# Designing a minibinder against RNA polymerase subunit omega

The target was DNA-directed RNA polymerase subunit omega from Halanaerobiales.

Target sequence: MITEPSAEQLIGKADSLYTVIILGSKRARHLNQNGPELLEKYRSKKLVSKSLEEIEKDKLTYEKRSSY

Starting binder sequence: PSKEEKLKLIQAFENEALKVLKNSEKGQELVEKVVEKLAKSPKFDPDALEVALYLASKIKDPEQMKIFLEEILENLDDDDDIEIKIN

A model of the two together, with the target as the first chain:
């Protein structure tokens, strides 16, 4: 059953699972602060789960920048 | 409030990791180190901990779990360089 993003699917979306953790949490915060949803349907009501679904479907990108 | 939620998530994360590493003394020591740092880190709010818990629940290979935990330890002090781009 293909119902949730696997760790393997999420690894391919970022350079590490640590990055997935940070990206997912920051996007969930965006959603909580009225950020527009990027999918028409989600499997879950939880904002963190919604962010992971967006990551898995290539709706989010990121940059790694030095603060200085 | 949020401190209690954070502690619950850290405990759940520890439990998931230990299920995979229960037969590895070095793995268990690594889990203890990570849990200790997660508890002290302001970077890992409840949302980040929920992602970490989810990923831990999906990793069944002990070697992959150790790599995941090591990645967390190596990166805990460097989260300012990730910028989300949304279309």
């Amino acid at each position: 059953m293909i119902t949730e993003p696997s760790a393997e699917q999420l690894i391919g979306k970022a350079d590490s699972l640590y990055t997935v953790i940070i990206l997912g949490s920051k996007r969930a915060r965006h959603l909580n602060q009225n950020g527009p949803e990027l999918l028409e349907k989600y499997r879950s009501k939880k904002l963190v789960s919604k962010s992971l679904e967006e990551i898995e479907k290539d709706k989010l990108t990121y940059e790694k920048r030095s603060s200085y | 409030p949020s401190k209690e939620e954070k502690l619950k998530l850290i405990q759940a994360f520890e439990n998931e990791a230990l299920k995979v590493l229960k037969n590895s003394e070095k793995g268990q020591e690594l889990v203890e180190k990570v849990v200790e740092k997660l508890a002290k880190s302001p970077k890992f709010d409840p949302d980040a901990l929920e992602v970490a818990l989810y990923l831990a629940s999906k990793i069944k290979d002990p070697e992959q779990m150790k790599i995941f935990l090591e990645e967390i330890l190596e990166n805990l002090d460097d989260d300012d360089d990730i910028e989300i781009k949304i279309n």

All structures and outcomes described here were predicted by computation, and none was measured experimentally.

## The binder's strand and nearby loops

Round 1 made the change I86A at the end of the binder's strand, where the isoleucine rested against target L38. Predicted affinity held steady, and the starting sequence remained the working design. Alanine still reached L38, so the extra bulk of isoleucine probably contributed little.

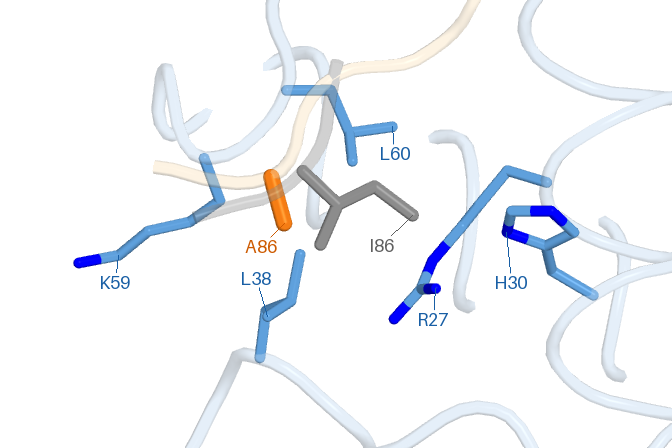
I86A is shown with the old side chain in gray, the new one in orange, and target residues including H30, L38 and L60 in blue. In every panel, a dashed line is a polar contact in that particular model; the text goes by what most predictions agree on, which may be fewer bonds.

Round 2 combined F44Y+E71Y+K85N. The loop residue F44 lay against target Y18 and I21, while E71 in helix 4 only grazed target S16, L17 and Y18. In the strand, K85 leaned on target T61 and formed a salt bridge with target E63. Predicted affinity fell, and the set was dropped.

Y44 kept the same partners and Y71 met target L17, but N85 retained only its backbone pairing with T61. Binder D47 and A52 also lost contact with target V48 and I21, respectively. The missing salt bridge may have mattered, though no single change could be blamed.

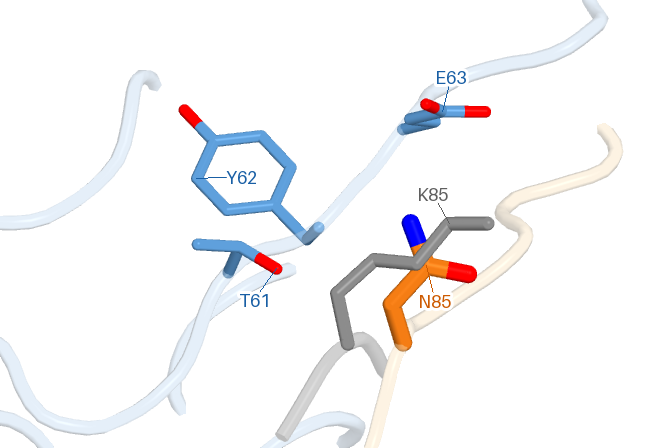
K85N is shown beside target T61, Y62 and E63.

Round 3 tried D80Y in the loop before the strand, where the aspartate had only brushed target R65 and S67. Predicted affinity rose, and Y80 entered the working design. The tyrosine lay against target Y18, I22 and K64 and hydrogen-bonded to T19, while binder I82 traded target T19 for L23 and K26. The gain could have come from these contacts or from removing a carboxylate near target D15.

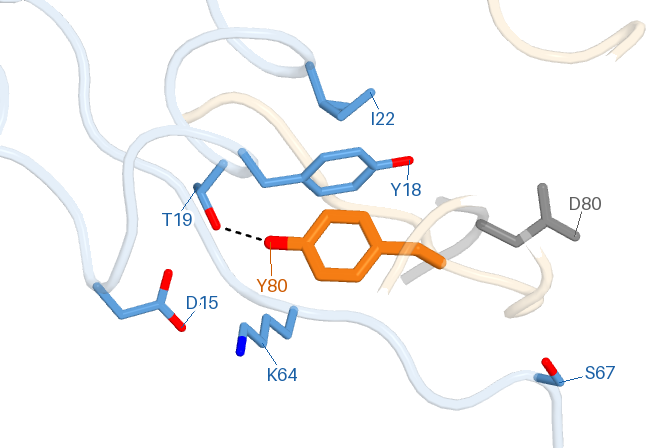
D80Y is shown among target D15, Y18, T19, I22 and K64.

In round 4, Y80V put a small branched side chain in place of the ring that touched target Y18, T19, I22 and K64. Predicted affinity was essentially unchanged, and tyrosine stayed. Valine reached only K64, although binder E50 regained a salt bridge with target K46. Shedding aspartate may therefore have mattered more than gaining the ring.

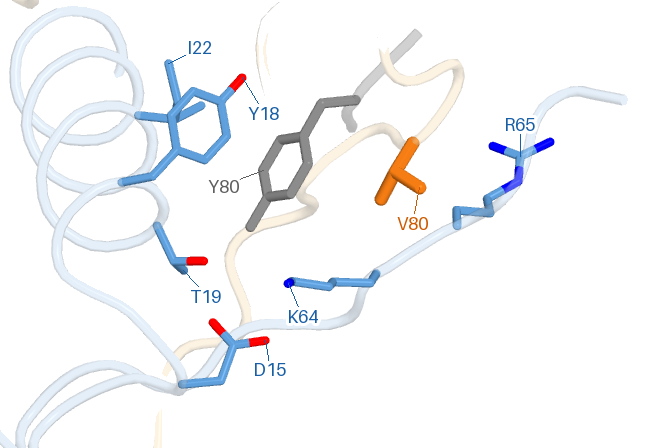
Y80V is shown with target Y18, T19, I22 and K64.

## The helical face and the adjoining strand

Round 5 introduced E71P in helix 4, where the glutamate now accepted a hydrogen bond from the backbone of target L17. Predicted affinity fell, so E71 was retained. Proline made only glancing contact with target S16, L17 and Y18, and binder Y54 lost its hydrogen bond to the backbone of target P5. Proline cannot replace the glutamate's bond, and with no amide hydrogen it probably also disturbed the helix.

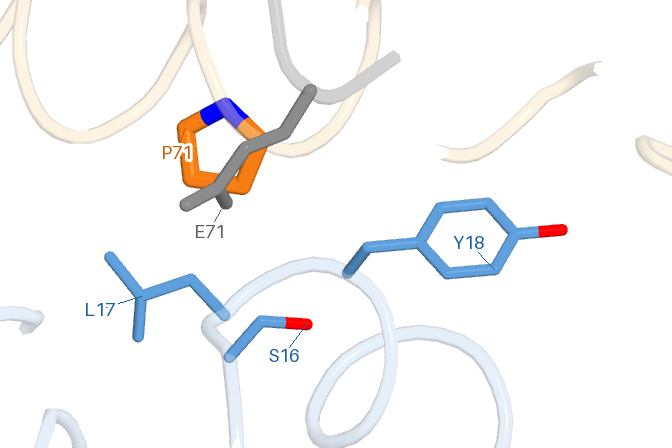
E71P is shown opposite target S16, L17 and Y18.

Round 6 made D47Y in helix 3, replacing an aspartate that sat against target S25. This brought a rise in predicted affinity, and Y47 was carried forward. The tyrosine kept S25 and extended across target A28, R29, L47 and V48. Its broad ring likely covered nonpolar surface that a short, charged side chain had left exposed.

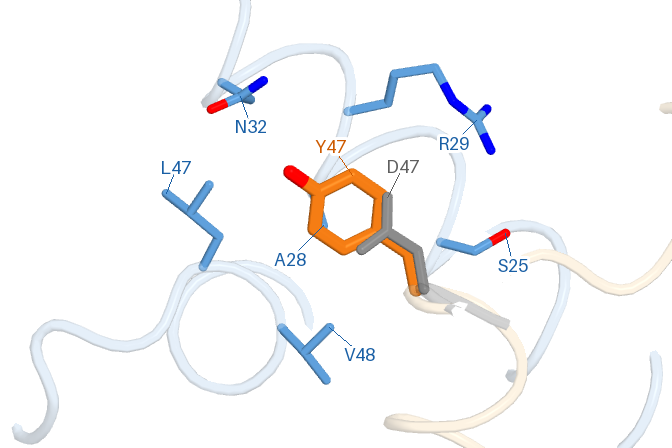
D47Y is shown with target S25, A28, R29, L47 and V48.

Further along helix 3, round 7 tested Y54R. The tyrosine lay on target P5 and L52 and hydrogen-bonded to the P5 backbone. Predicted affinity fell, and the working design kept Y54. Arginine formed a salt bridge with target E4 and a hydrogen bond with target S49, but it also approached the positive charge of target K46. The new polar bonds apparently could not repay that repulsion and the lost ring packing.

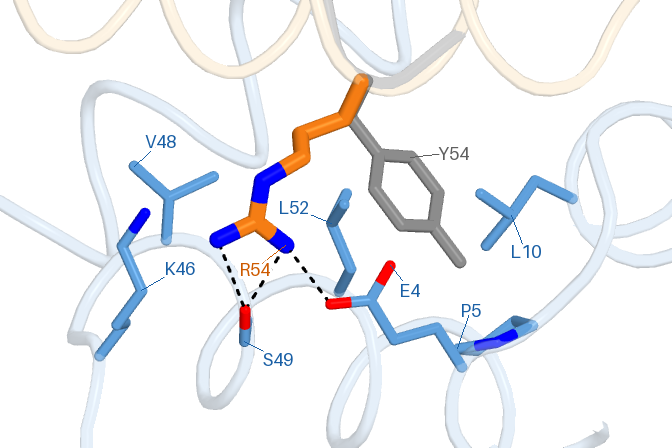
Y54R is shown among target E4, P5, K46, S49 and L52.

Round 8 returned to the strand with I84Q, where isoleucine nestled against target L23, K26 and R27. There was no clear shift in predicted affinity, so I84 stayed. Glutamine touched target L23, R27 and L60 and hydrogen-bonded to H30 and the R27 backbone. Those bonds may have roughly offset the cost of burying an amide.

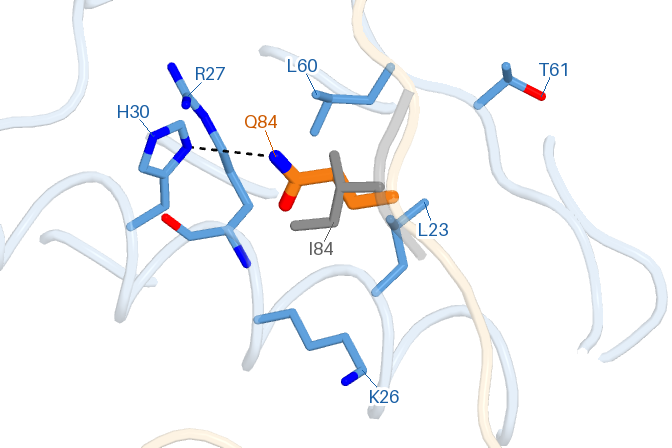
I84Q is shown with target L23, K26, R27, H30 and L60.

Round 9 placed L55R in helix 3, where the leucine contacted target L17. Predicted affinity fell sharply, and the change was discarded. Arginine still reached L17 and added target A7, but other contacts disappeared: binder V51 with target V20, binder A52 with target I21, and binder Y80 with target I22. A long, charged side chain in this hydrophobic patch was probably costly to desolvate and disruptive to the surrounding fit.

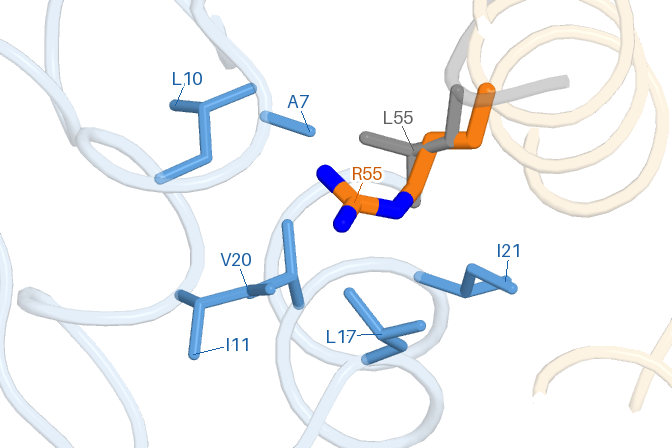
L55R is shown among target A7, L10, I11, L17, V20 and I21.

## Around the strand and its flanks

Round 10 tried D79I at a loop position that scarcely met target S66. Predicted affinity stayed level, and D79 remained. The new residue made a hydrogen bond through its backbone to target S67, while binder Y80 lost target I22. The hydrophobic side chain itself seemed to find nothing to cover.

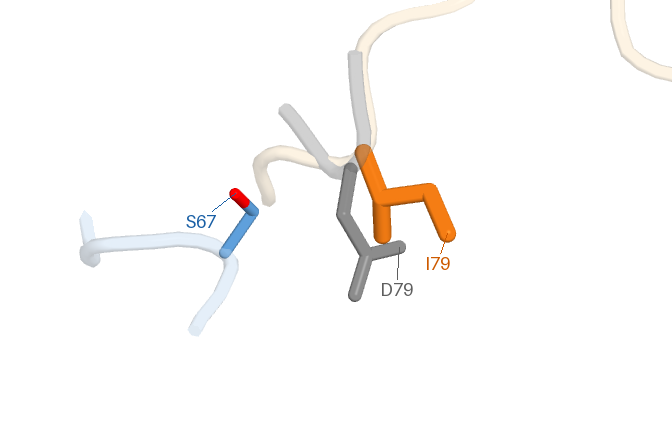
D79I is shown next to target S67.

In round 11, N87Q lengthened the binder's C-terminal residue, which hydrogen-bonded to the backbones of target D58 and K59 and rested on K59. Predicted affinity hardly moved, leaving N87 in place. Glutamine lost the D58 bond and leaned on target T61, but it preserved the backbone pairing with K59, which may have been the more important interaction.

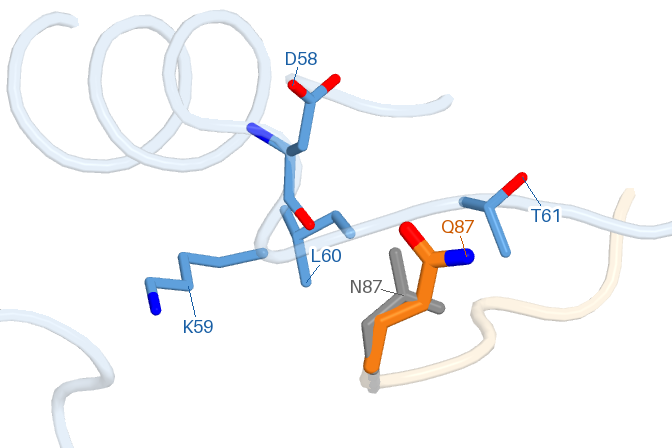
N87Q is shown alongside target D58, K59, L60 and T61.

Round 12 made Y80K, again replacing the tyrosine that contacted target Y18, T19, I22 and K64. Predicted affinity was about the same, and Y80 was kept. Lysine gave up those contacts and sat near the like charge of target K64. That even this was tolerated supported the inference that the earlier gain came mainly from removing aspartate.

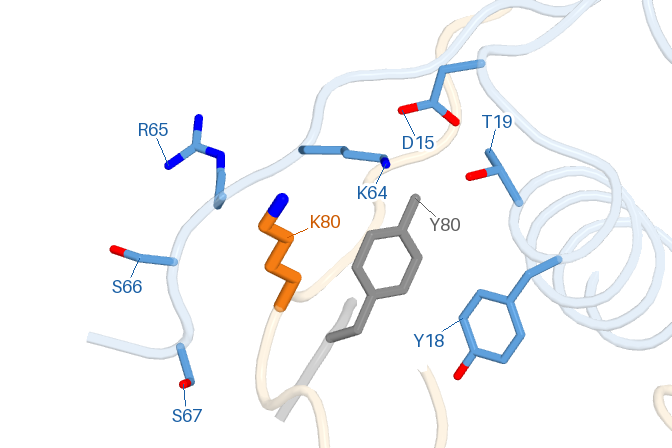
Y80K is shown with target D15, Y18, T19 and K64.

Round 13 combined A48Y+I82Y+I84Y. A48 in helix 3 only skimmed target I21 and S25. In the strand, I82 contacted target I22, L23, K26, Y62 and K64, and I84 contacted target L23, K26 and R27. Together they left predicted affinity much as it was, and none was adopted.

Y48 covered target Y18, I21 and I22, while binder F44 lost its hold on Y18 and I21. Y82 gained target T19 but lost L23 and Y62, and Y84 exchanged target L23 for L60, Y62 and a hydrogen bond to H30. The larger rings seemed mostly to redistribute the packing.

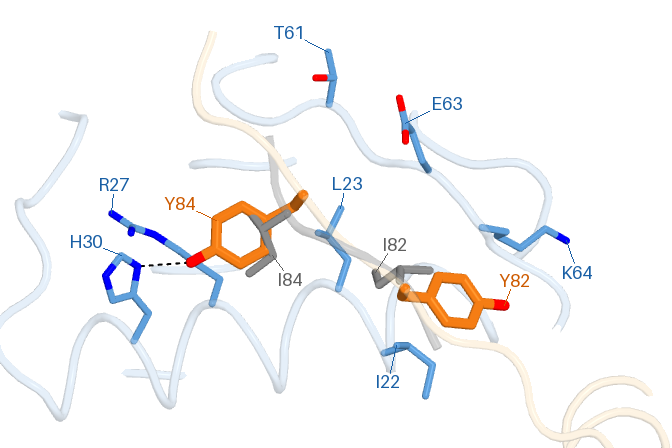
I82Y and I84Y are shown with target I22, L23, R27, H30 and K64.

## Helices 3 and 4 and the turn into the strand

Round 14 made K58R+Q64L+D79P. K58 in helix 3 had only marginal contact with target E4, P5 and A7, Q64 in helix 4 had no consistent partner, and D79 grazed target S66. Predicted affinity rose, and all three changes joined the working design.

R58 formed a salt bridge with target E4, L64 settled against target I11, and P79 only brushed target Y18. The charge pair and the added hydrophobic contact were both plausible contributors, and proline may have stiffened the loop, but none was tested alone.

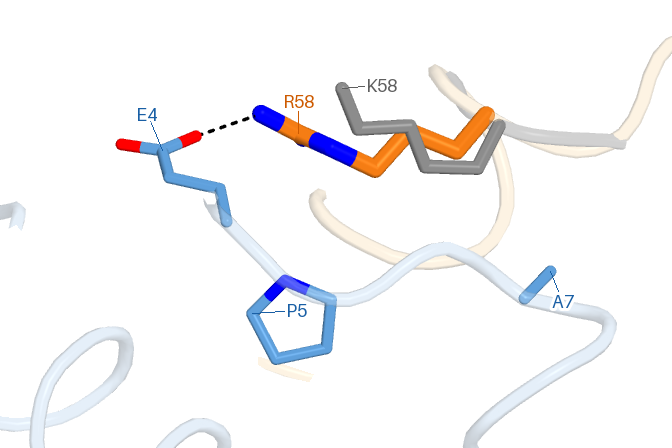
K58R is shown near target E4, P5 and A7.

Round 15 tested I72K in helix 4, where isoleucine pressed against target I21. The result was a fall in predicted affinity, so I72 stayed. Lysine left I21 and hardly reached target Y18. Binder E71 and Y80 lost their hydrogen bonds to target L17 and T19, respectively, and binder D81 lost its salt bridge to target K26. Exchanging a hydrophobic support for a charge probably unsettled this whole stretch.

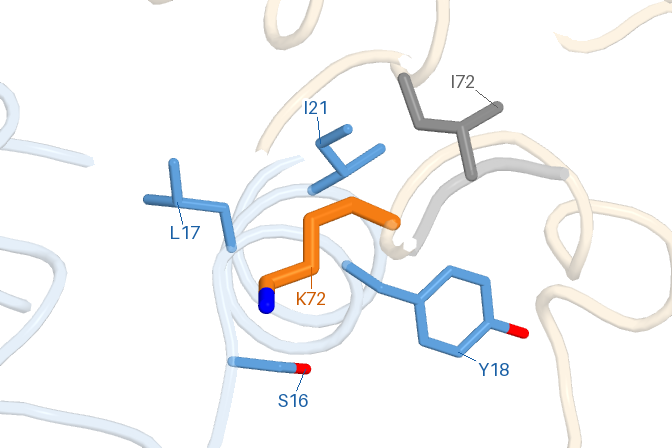
I72K is shown with target S16, L17, Y18 and I21.

Round 16 introduced D81Y at the start of the strand. The aspartate formed a salt bridge with target K26 and paired through its backbone with target R65. Predicted affinity showed no real change, and D81 was retained. Tyrosine kept the backbone bond and lay against target R65 and S67, suggesting that the salt bridge was replaceable.

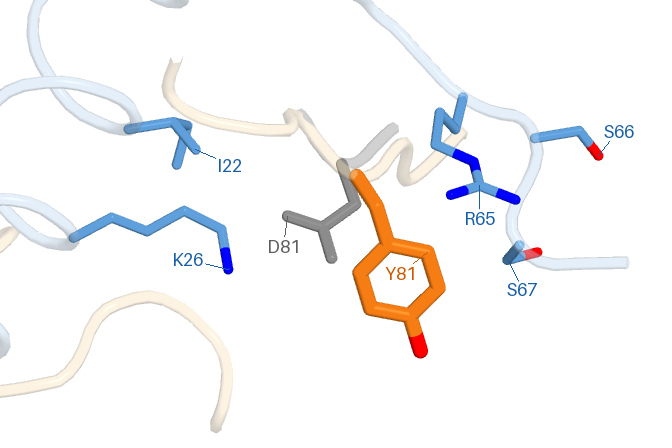
D81Y is shown beside target K26, R65 and S67.

In round 17, Y80W enlarged a ring that by then hydrogen-bonded to target S16 and T19 and rested on target Y18 and K64. Predicted affinity remained level, and tyrosine stayed. Tryptophan contacted Y18, T19 and K64 without those hydrogen bonds. As with valine and lysine, the tyrosine hydroxyl appeared dispensable.

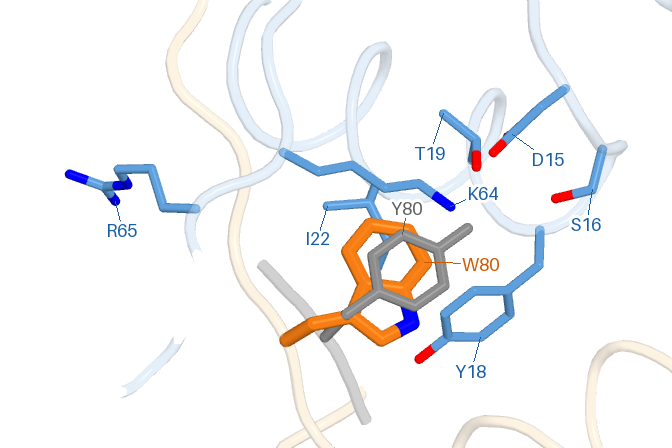
Y80W is shown among target S16, Y18, T19 and K64.

Round 18 tried D81L, again replacing the aspartate that paired with the charge of target K26 and the backbone of target R65. This made little difference to predicted affinity and was not kept. Leucine preserved the backbone bond and touched target S67. Both substitutions here suggested that the main chain mattered more than the side chain.

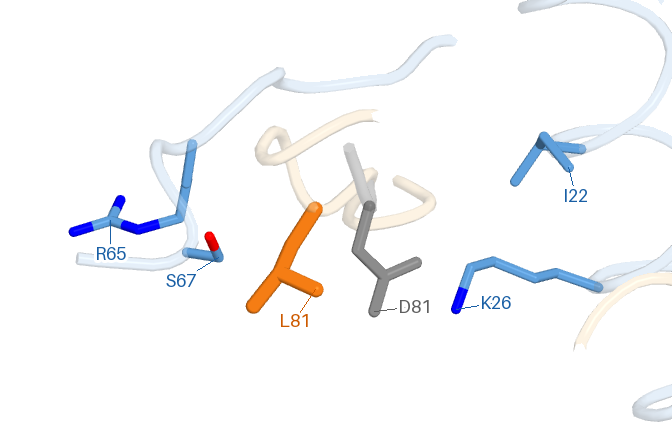
D81L is shown with target I22, K26, R65 and S67.

## The whole interface

The best design was the one from round 14, carrying D47Y+K58R+Q64L+D79P+D80Y. Its predicted affinity had risen far above that of the start, and its interface was modelled with confidence.

Final binder sequence: PSKEEKLKLIQAFENEALKVLKNSEKGQELVEKVVEKLAKSPKFDPYALEVALYLASRIKDPELMKIFLEEILENLDDPYDIEIKIN

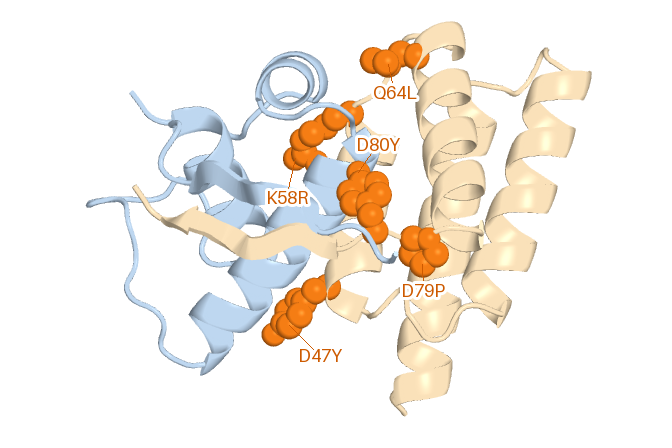
The final complex is shown with the target in pale blue, the binder in pale orange, and side chains that differ from the start as orange spheres.

The predictions favored a hydrophobic helical face over target L17, V20 and I21, supplied by binder V51, L55, F68 and I72, with F44 alongside. Around it they preferred tyrosine at binder position 47, spanning target S25, A28, R29, L47 and V48, and at position 54, against target P5 and L52. Binder E71 provided a hydrogen bond to the target L17 backbone. Binder R58 near target E4, L64 against target I11 and P79 in the loop were favored as a group.

The binder's strand and terminus paired with the backbone of target K59, T61, E63 and R65, and their side chains were more forgiving. Binder positions 81, 82, 84, 86 and 87 all accepted substitutions, while the role of K85 remained unresolved. At position 80, aromatic, aliphatic and basic residues served about equally well.

The predictions argued against aspartate at binder positions 47 and 80, proline at 71, and positive charge at 54, 72 and especially 55. Above all, they favored keeping the target's hydrophobic patch covered by nonpolar side chains, with charges left at its rim.